# A nanobody against an ORF6N domain protein

We start with a nanobody whose CDR2 and CDR3 loops rest against an ORF6N domain-containing protein from Mucilaginibacter.

Here is the target, possibly one domain of that protein: MPSPQTLINLLTGKVFKIRGQVVVFDFDAAALYEVNIAVLHKAVTKHSQRFPNDFMFWLTPEEWQEIAEQISPGLSKTKLLPPLAFTNGGLFMLSSVLKGPRAAQVSVLIIESLFSYKKIIDTNR

And here is the starting binder: QVQLVETGGGLVQPGGSLRLSCTASGFTISKYLMNWVRQAPGKGLEWLSGINWKDGITYYADSVKGRFTISRDNAKNTLYLQMNSLQPDDTAVYFCAKSDYAGLYGDNVLESIDYWGQGTQVTVSS

Predicted starting complex, target first:
């Protein structure tokens, strides 16, 4: 029987703090939801009213240059535009604008994480 | 139909300035990443600048940072490029370009472009 995937396990090493907010970048959000990043970007553009700045924002070039080196050496030298960042509210809102059973699965994982908040605060050992 | 029409090109002396305009029809520019790209004679495409839809954050290639300024007028559905301190190597055809959101991560910006203008010639010579 495969182990249940928890949100913490799926996001290990993929959570950053930007502008005082805990965020997940668009490429990791797309991987979490198992969608092509183009599909993710089209969904947030189409439903932009669901993504206020407290849910989603673009990184500045300066923010990205600094953070990209933490993720992988040399990543800041690519010709990529800085990614979208999703707060926990934004990450959950993606489940309302993406299609298919994976979006439902991720929404359940996020809700389970919220109900398990006390366990997360209780540090192991 | 999506259409992008650039204007404002021409001949200018070194050190001079030009302002390019790009009027869009068939879509709303404030909903997309909008870009300026150039092609110098005998060279490939060079992405210069972009302006993002959500926060209006602007991006610049190192070759033009500090000299060029991208902006937009959403009421006129028009993109602008203010070019200052022009030099002979700025001679190129300049294109207004709309990104499709595909390929922004992992690819260069040029791969995300789904619609191009016809281009406007800028020539910098003494």
């Amino acid at each position: 029987m495969p182990s249940p995937q928890t949100l913490i396990n799926l996001l290990t090493g993929k959570v950053f703090k930007i502008r005082g907010q805990v965020v997940v970048f668009d490429f990791d959000a797309a991987a979490l939801y198992e969608v092509n990043i183009a599909v993710l970007h089209k969904a947030v553009t189409k439903h932009s009213q669901r993504f206020p700045n407290d849910f989603m924002f673009w990184l500045t070039p300066e923010e990205w240059q600094e953070i990209a080196e933490q993720i992988s050496p040399g990543l800041s030298k690519t010709k990529l535009l800085p990614p979208l960042a999703f707060t926990n509210g934004g990450l959950f809102m993606l489940s309302s604008v993406l299609k298919g059973p994976r979006a439902a699965q991720v929404s359940v994982l996020i809700i389970e994480s919220l109900f398990s908040y006390k366990k997360i605060i209780d540090t192991n050992r | 139909q999506v259409q992008l029409v650039e204007t404002g090109g021409g001949l200018v002396q070194p050190g001079g300035s030009l302002r390019l305009s790009c009027t869009a029809s068939g879509f709303t520019i404030s909903k997309y990443l909008m870009n300026w790209v150039r092609q110098a004679p005998g060279k490939g495409l060079e992405w210069l600048s972009g302006i993002n839809w959500k926060d209006g954050i602007t991006y610049y290639a190192d070759s033009v940072k500090g000299r060029f300024t991208i902006s937009r007028d959403n009421a006129k559905n028009t993109l602008y490029l203010q070019m200052n301190s022009l030099q002979p190597d700025d001679t190129a055809v300049y294109f207004c370009a709309k990104s499709d959101y595909a390929g922004l991560y992992g690819d260069n910006v040029l791969e995300s472009i789904d619609y191009w203008g016809q281009g406007t010639q800028v020539t910098v010579s003494s």

Numbering is sequential along each chain, with no antibody scheme. CDR2 sits around the target's Met56 and Trp58 and reaches its loop at Leu81 and Pro82. CDR3 lies along the target helix bearing Ile37, His41, Lys42 and Thr45. Every structure and binding effect we discuss is computed, and nothing is measured.

## The contacts around target Leu81

Our first mutant has phenylalanine in place of Tyr59, which rests on target Pro61, Leu81 and Pro82. It is less likely to bind, by the model, and has no reliable placement. Only a hydroxyl is lost, and the contacts don't explain why that matters.

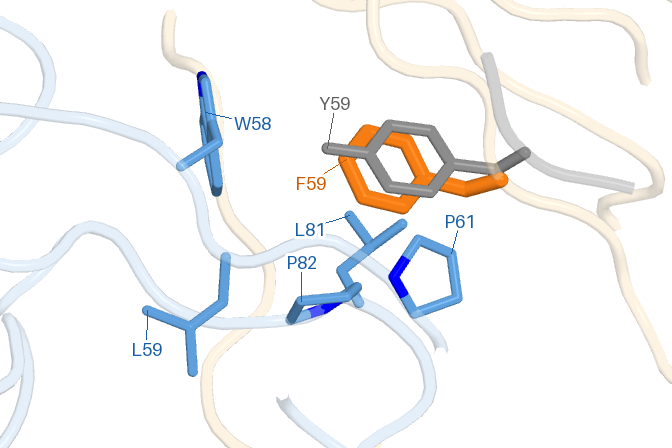
Phenylalanine (orange) in place of Tyr59 (gray), with target Pro61, Leu81 and Pro82 in blue. Throughout, dashed lines are the polar contacts of just the one model drawn; only those that persist from model to model count as bonds in the text.

Now take asparagine in place of that same Tyr59, together with serine in place of Asp55, which grazes target Asn53, Phe57 and Trp58. The pair is predicted to be deleterious, and the pose is uncertain. Asparagine may suit the nonpolar patch poorly, but we can't separate the two effects.

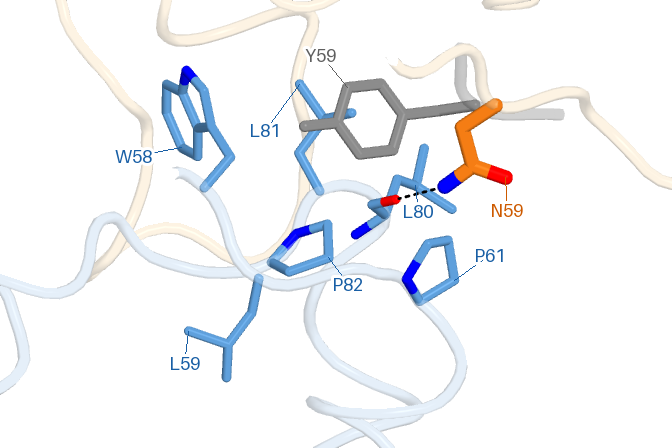
Asparagine in place of Tyr59, near target Pro61, Leu81 and Pro82.

In CDR3, we try serine in place of Tyr105, whose ring meets target Phe27, Ile37 and Leu80. This is predicted to be about neutral, so the starting design remains the running best. Serine makes no lasting contact, but binder Tyr32 now touches target Thr45, and the backbone of binder Ala102 hydrogen-bonds to target His41, perhaps compensating.

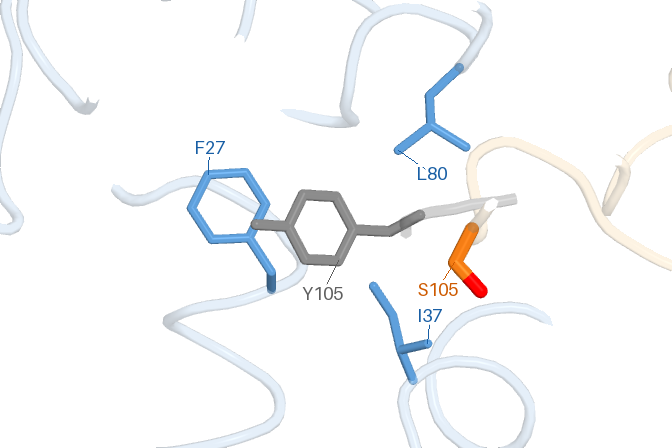
Serine in place of Tyr105, beside target Phe27, Ile37 and Leu80.

## CDR2 and the target strand

Next come glycine in place of Lys54, valine in place of Ile57 and glycine in place of Ala102. The lysine touches target Met56 and hydrogen-bonds to the target's Asn53 and Phe51 backbone. The isoleucine leans on target Trp58, and the alanine brushes target Ala38.

The modelled interface improves greatly, making this the running best. Gly54 has no stable partner, Val57 keeps target Trp58, and Gly102 skims the helix. Meanwhile, binder Trp53 leaves target Ser48 and Met56 for His41 and Trp58, gaining a backbone hydrogen bond to the latter. Smaller residues may let the loops resettle, though no single replacement can take the credit.

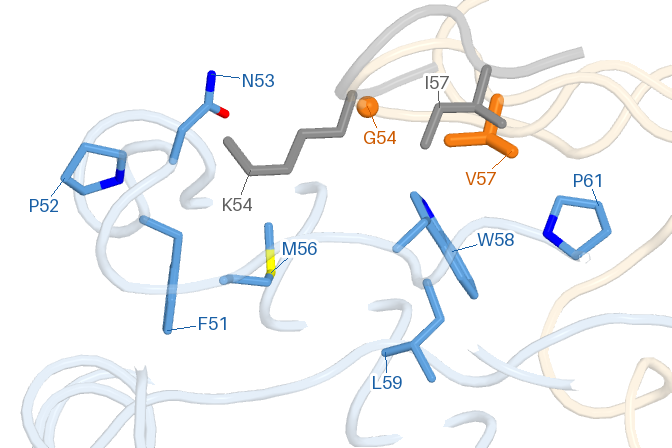
Glycine in place of Lys54 and valine in place of Ile57, near target Phe51, Asn53, Met56 and Trp58.

On that background, consider glutamate in place of Asn52, which lies against target Trp58. The mutant is far less likely to bind, by the model, and finds no convincing pose. A negative charge may be costly so close to the indole ring.

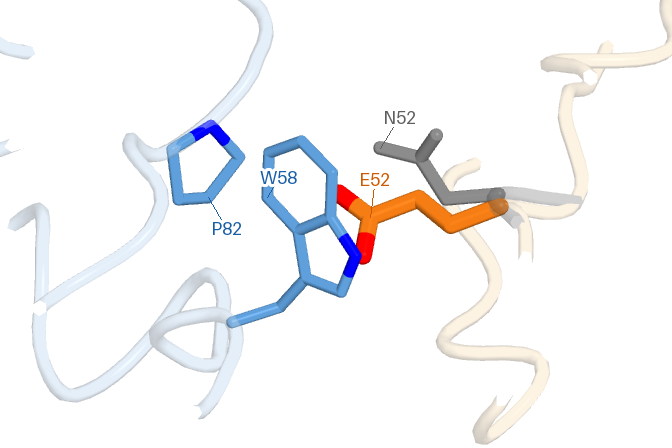
Glutamate in place of Asn52, overlaid on the earlier pose beside target Trp58 and Pro82.

## CDR3 and the target helix

What about serine in place of Gly102, which lightly touches target Ile37, Ala38 and His41? It is predicted to be strongly deleterious, leaving the placement unresolved. Space may be tight here, or the loop may now need glycine's backbone freedom.

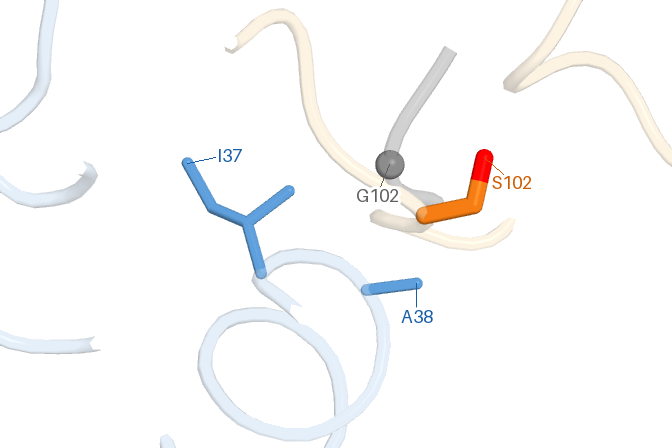
Serine in place of Gly102, next to target Ile37 and Ala38.

Next door, we have threonine in place of Tyr101, which spans target Ala38, His41, Lys42 and Thr45 and hydrogen-bonds to the last. The modelled interface deteriorates sharply. Threonine touches target Lys42 and makes a backbone hydrogen bond to His41, while binder Trp53 regains target Met56. The short side chain probably cannot replace the ring's coverage of the helix.

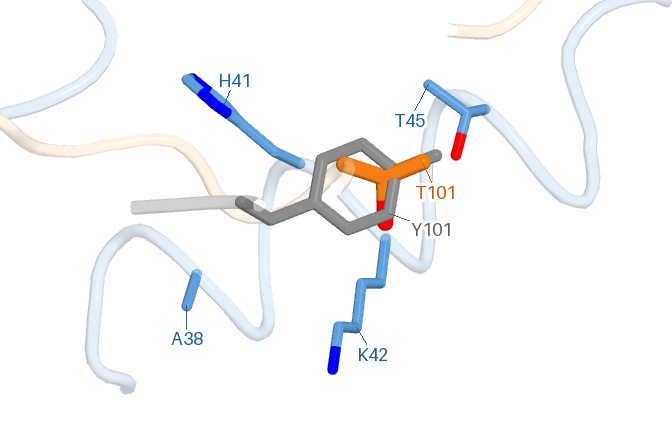
Threonine in place of Tyr101, along target Ala38, His41, Lys42 and Thr45.

Another mutant combines glycine in place of Asp55, alanine in place of Val57 and proline in place of Gly102. The aspartate and valine both contact target Trp58, while Gly102 skims the helix. By the model, binding is much less likely, and no dependable pose emerges. Lost packing or a constrained CDR3 could be responsible.

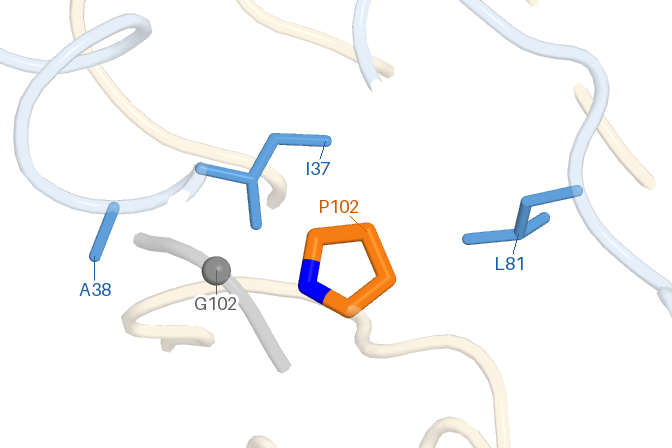
Proline in place of Gly102, overlaid on the earlier pose near target Ile37, Ala38 and Leu81.

Then we have isoleucine in place of Tyr105, which in the running best rests on target Ile37. The replacement is predicted to be highly deleterious, with no trustworthy placement. Serine was tolerated earlier, so isoleucine's branched shape may fit badly, or the ring may matter more in this background.

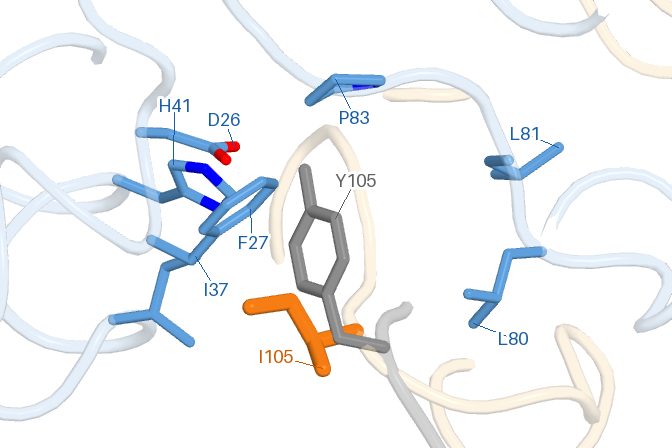
Isoleucine in place of Tyr105, among target Phe27, Ile37, His41 and Leu80.

## Between target His41 and Trp58

Back in CDR2, take tyrosine in place of Trp53 and valine in place of Tyr59. The tryptophan contacts target His41, Val44, Thr45, Trp58 and Leu84, and Tyr59 covers target Leu81 and Pro82.

This mutant is more likely to bind, by the model, and both replacements carry forward. Tyr53 adds a hydrogen bond to target His41, retaining contact with His41, Thr45 and Trp58 and the backbone bond to Trp58. Val59 still covers target Leu81 and Pro82. The new hydrogen bond plausibly helps, although either replacement could contribute.

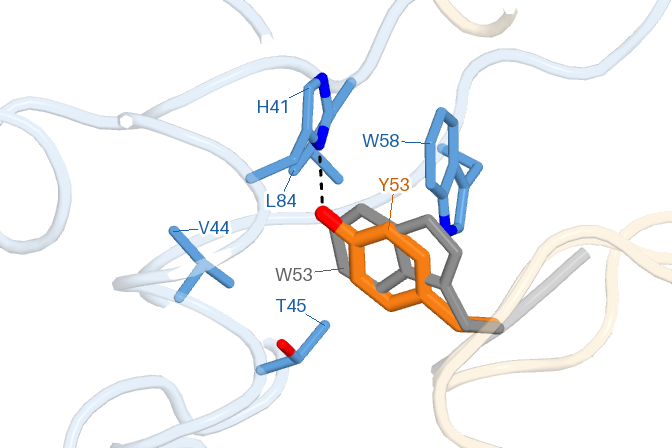
Tyrosine in place of Trp53, among target His41, Thr45 and Trp58.

Now we pair tryptophan in place of Tyr53, the partner of target His41, with aspartate in place of Glu111, which has no persistent target contact. The modelled interface deteriorates greatly. Trp53 lies against target Val44, Met56, Trp58 and Leu84, without the His41 bond. Binder Val59 gains target Pro61, but binder Asp55 loses target Trp58, and binder Tyr101 loses its hydrogen bond to target Thr45. Asp111 also lacks a lasting contact, so position 53 is the likelier cause.

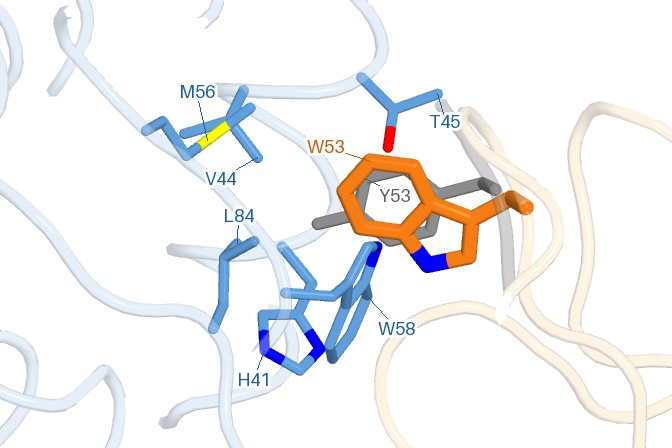
Tryptophan in place of Tyr53, among target His41, Val44, Met56, Trp58 and Leu84.

Consider phenylalanine in place of Tyr53, threonine in place of Tyr101 and isoleucine in place of Tyr105. These tyrosines respectively bridge target His41 and Trp58, cover the helix, and touch target Phe27 and Ile37. The combination is predicted to be strongly deleterious, and its pose is unclear. The latter two replacements already fared poorly alone, so we learn little about phenylalanine.

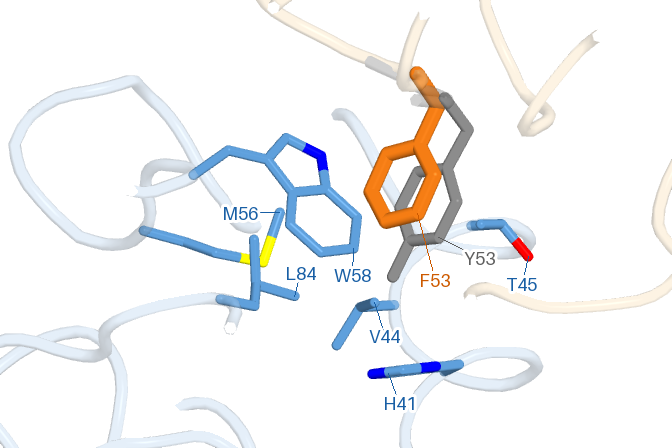
Phenylalanine in place of Tyr53, near target His41, Thr45 and Trp58.

Next is proline in place of Tyr53 with asparagine in place of Tyr101, where the old rings hydrogen-bond to target His41 and Thr45, respectively. The model finds this mutant far less likely to bind and cannot place it reliably. Removing both rings probably strips away much of the packing against the helix.

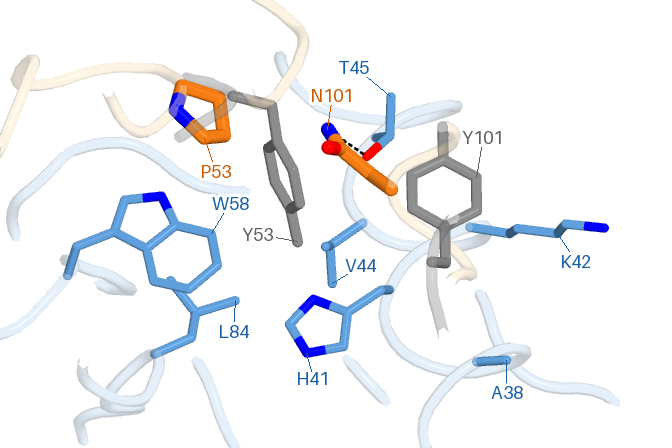
Proline in place of Tyr53 and asparagine in place of Tyr101, with target His41, Lys42, Thr45 and Trp58.

We also try methionine in place of Tyr53, leucine in place of Val59 and histidine in place of Tyr101. Both tyrosines lie on target His41 and Thr45, and the valine on target Leu81 and Pro82. The modelled interface deteriorates severely. Without a settled pose, we can't say which replacement is responsible.

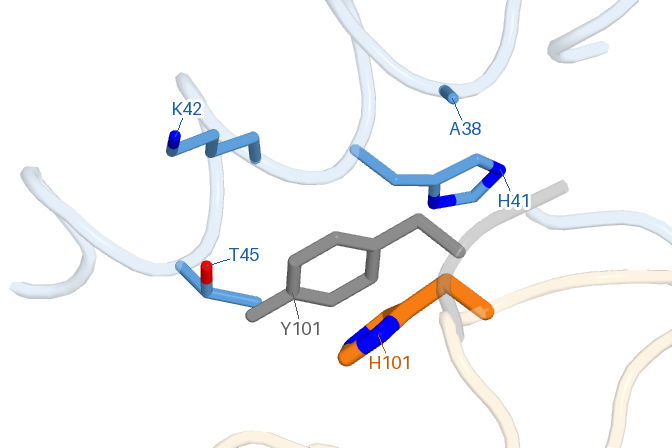
Histidine in place of Tyr101, overlaid on the earlier pose along target Ala38, His41, Lys42 and Thr45.

What about glutamine in place of Asn52, still lying against target Trp58? It is predicted to be beneficial and joins the running best. Glutamine touches the same residue, and its extra length may allow a better fit. Similarly sized glutamate fared badly in an earlier background, suggesting that neutrality matters.

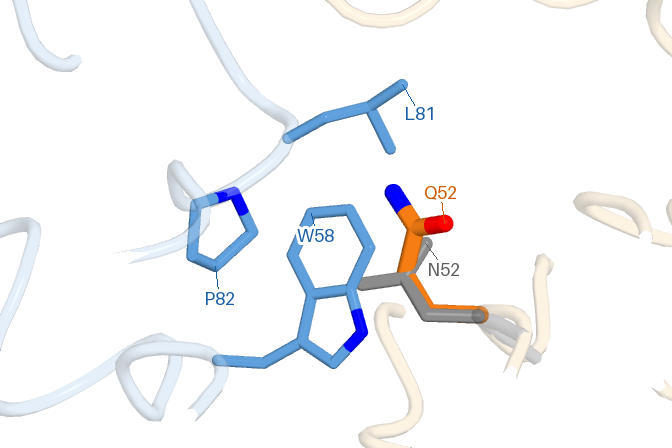
Glutamine in place of Asn52, beside target Trp58, Leu81 and Pro82.

From there, take histidine in place of Tyr53, glycine in place of Asp55 and asparagine in place of Gly102. The tyrosine bridges target His41 and Trp58, the aspartate touches that same Trp58, and Gly102 grazes target Ala38. Binding becomes much less likely, by the model, with no clear pose. Crowding at binder position 102 would echo the serine result, but any of these replacements could contribute.

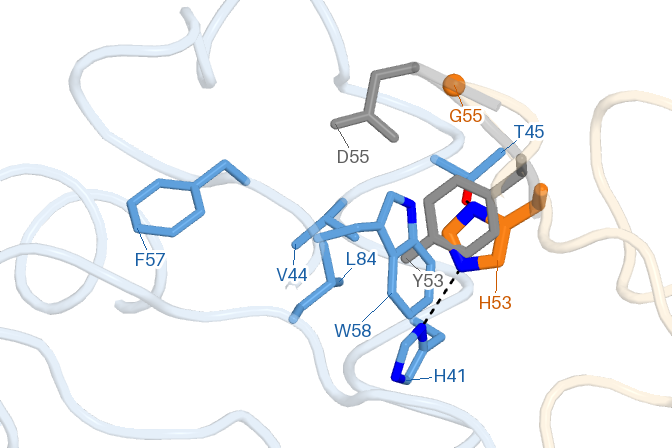
Histidine in place of Tyr53 and glycine in place of Asp55, near target His41, Thr45 and Trp58.

## The whole interface

The best design overall carries Gln52, Tyr53, Gly54, Val57, Val59 and Gly102. By the model, it is far more likely to bind than the start, and its interface is confidently predicted.

Here is its sequence: QVQLVETGGGLVQPGGSLRLSCTASGFTISKYLMNWVRQAPGKGLEWLSGIQYGDGVTVYADSVKGRFTISRDNAKNTLYLQMNSLQPDDTAVYFCAKSDYGGLYGDNVLESIDYWGQGTQVTVSS

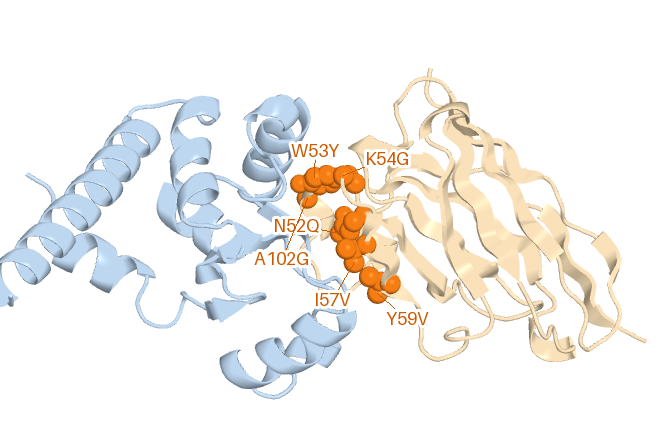
The final complex, with the target pale blue, the binder pale orange and side chains that differ from the start as orange spheres.

So what does this target want? The predictions favor tyrosines at binder positions 53 and 101, their rings against the helix, hydrogen-bonding to target His41 and Thr45. Around target Trp58, they favor neutral glutamine at binder position 52, alongside Asp55 and Val57. The binder's nonpolar Leu33, Val59 and Val109 gather around target Leu81, its Leu104 meets target His41, and its Tyr105 covers target Phe27, Ile37 and Lys79.

They also favor keeping glycine at binder position 102, while Gly54, Val57 and Val59 are supported only as parts of combinations. On the binder, they argue against a negative charge at 52, isoleucine at 105, a larger residue at 102, and giving up the tyrosines at 53 and 101.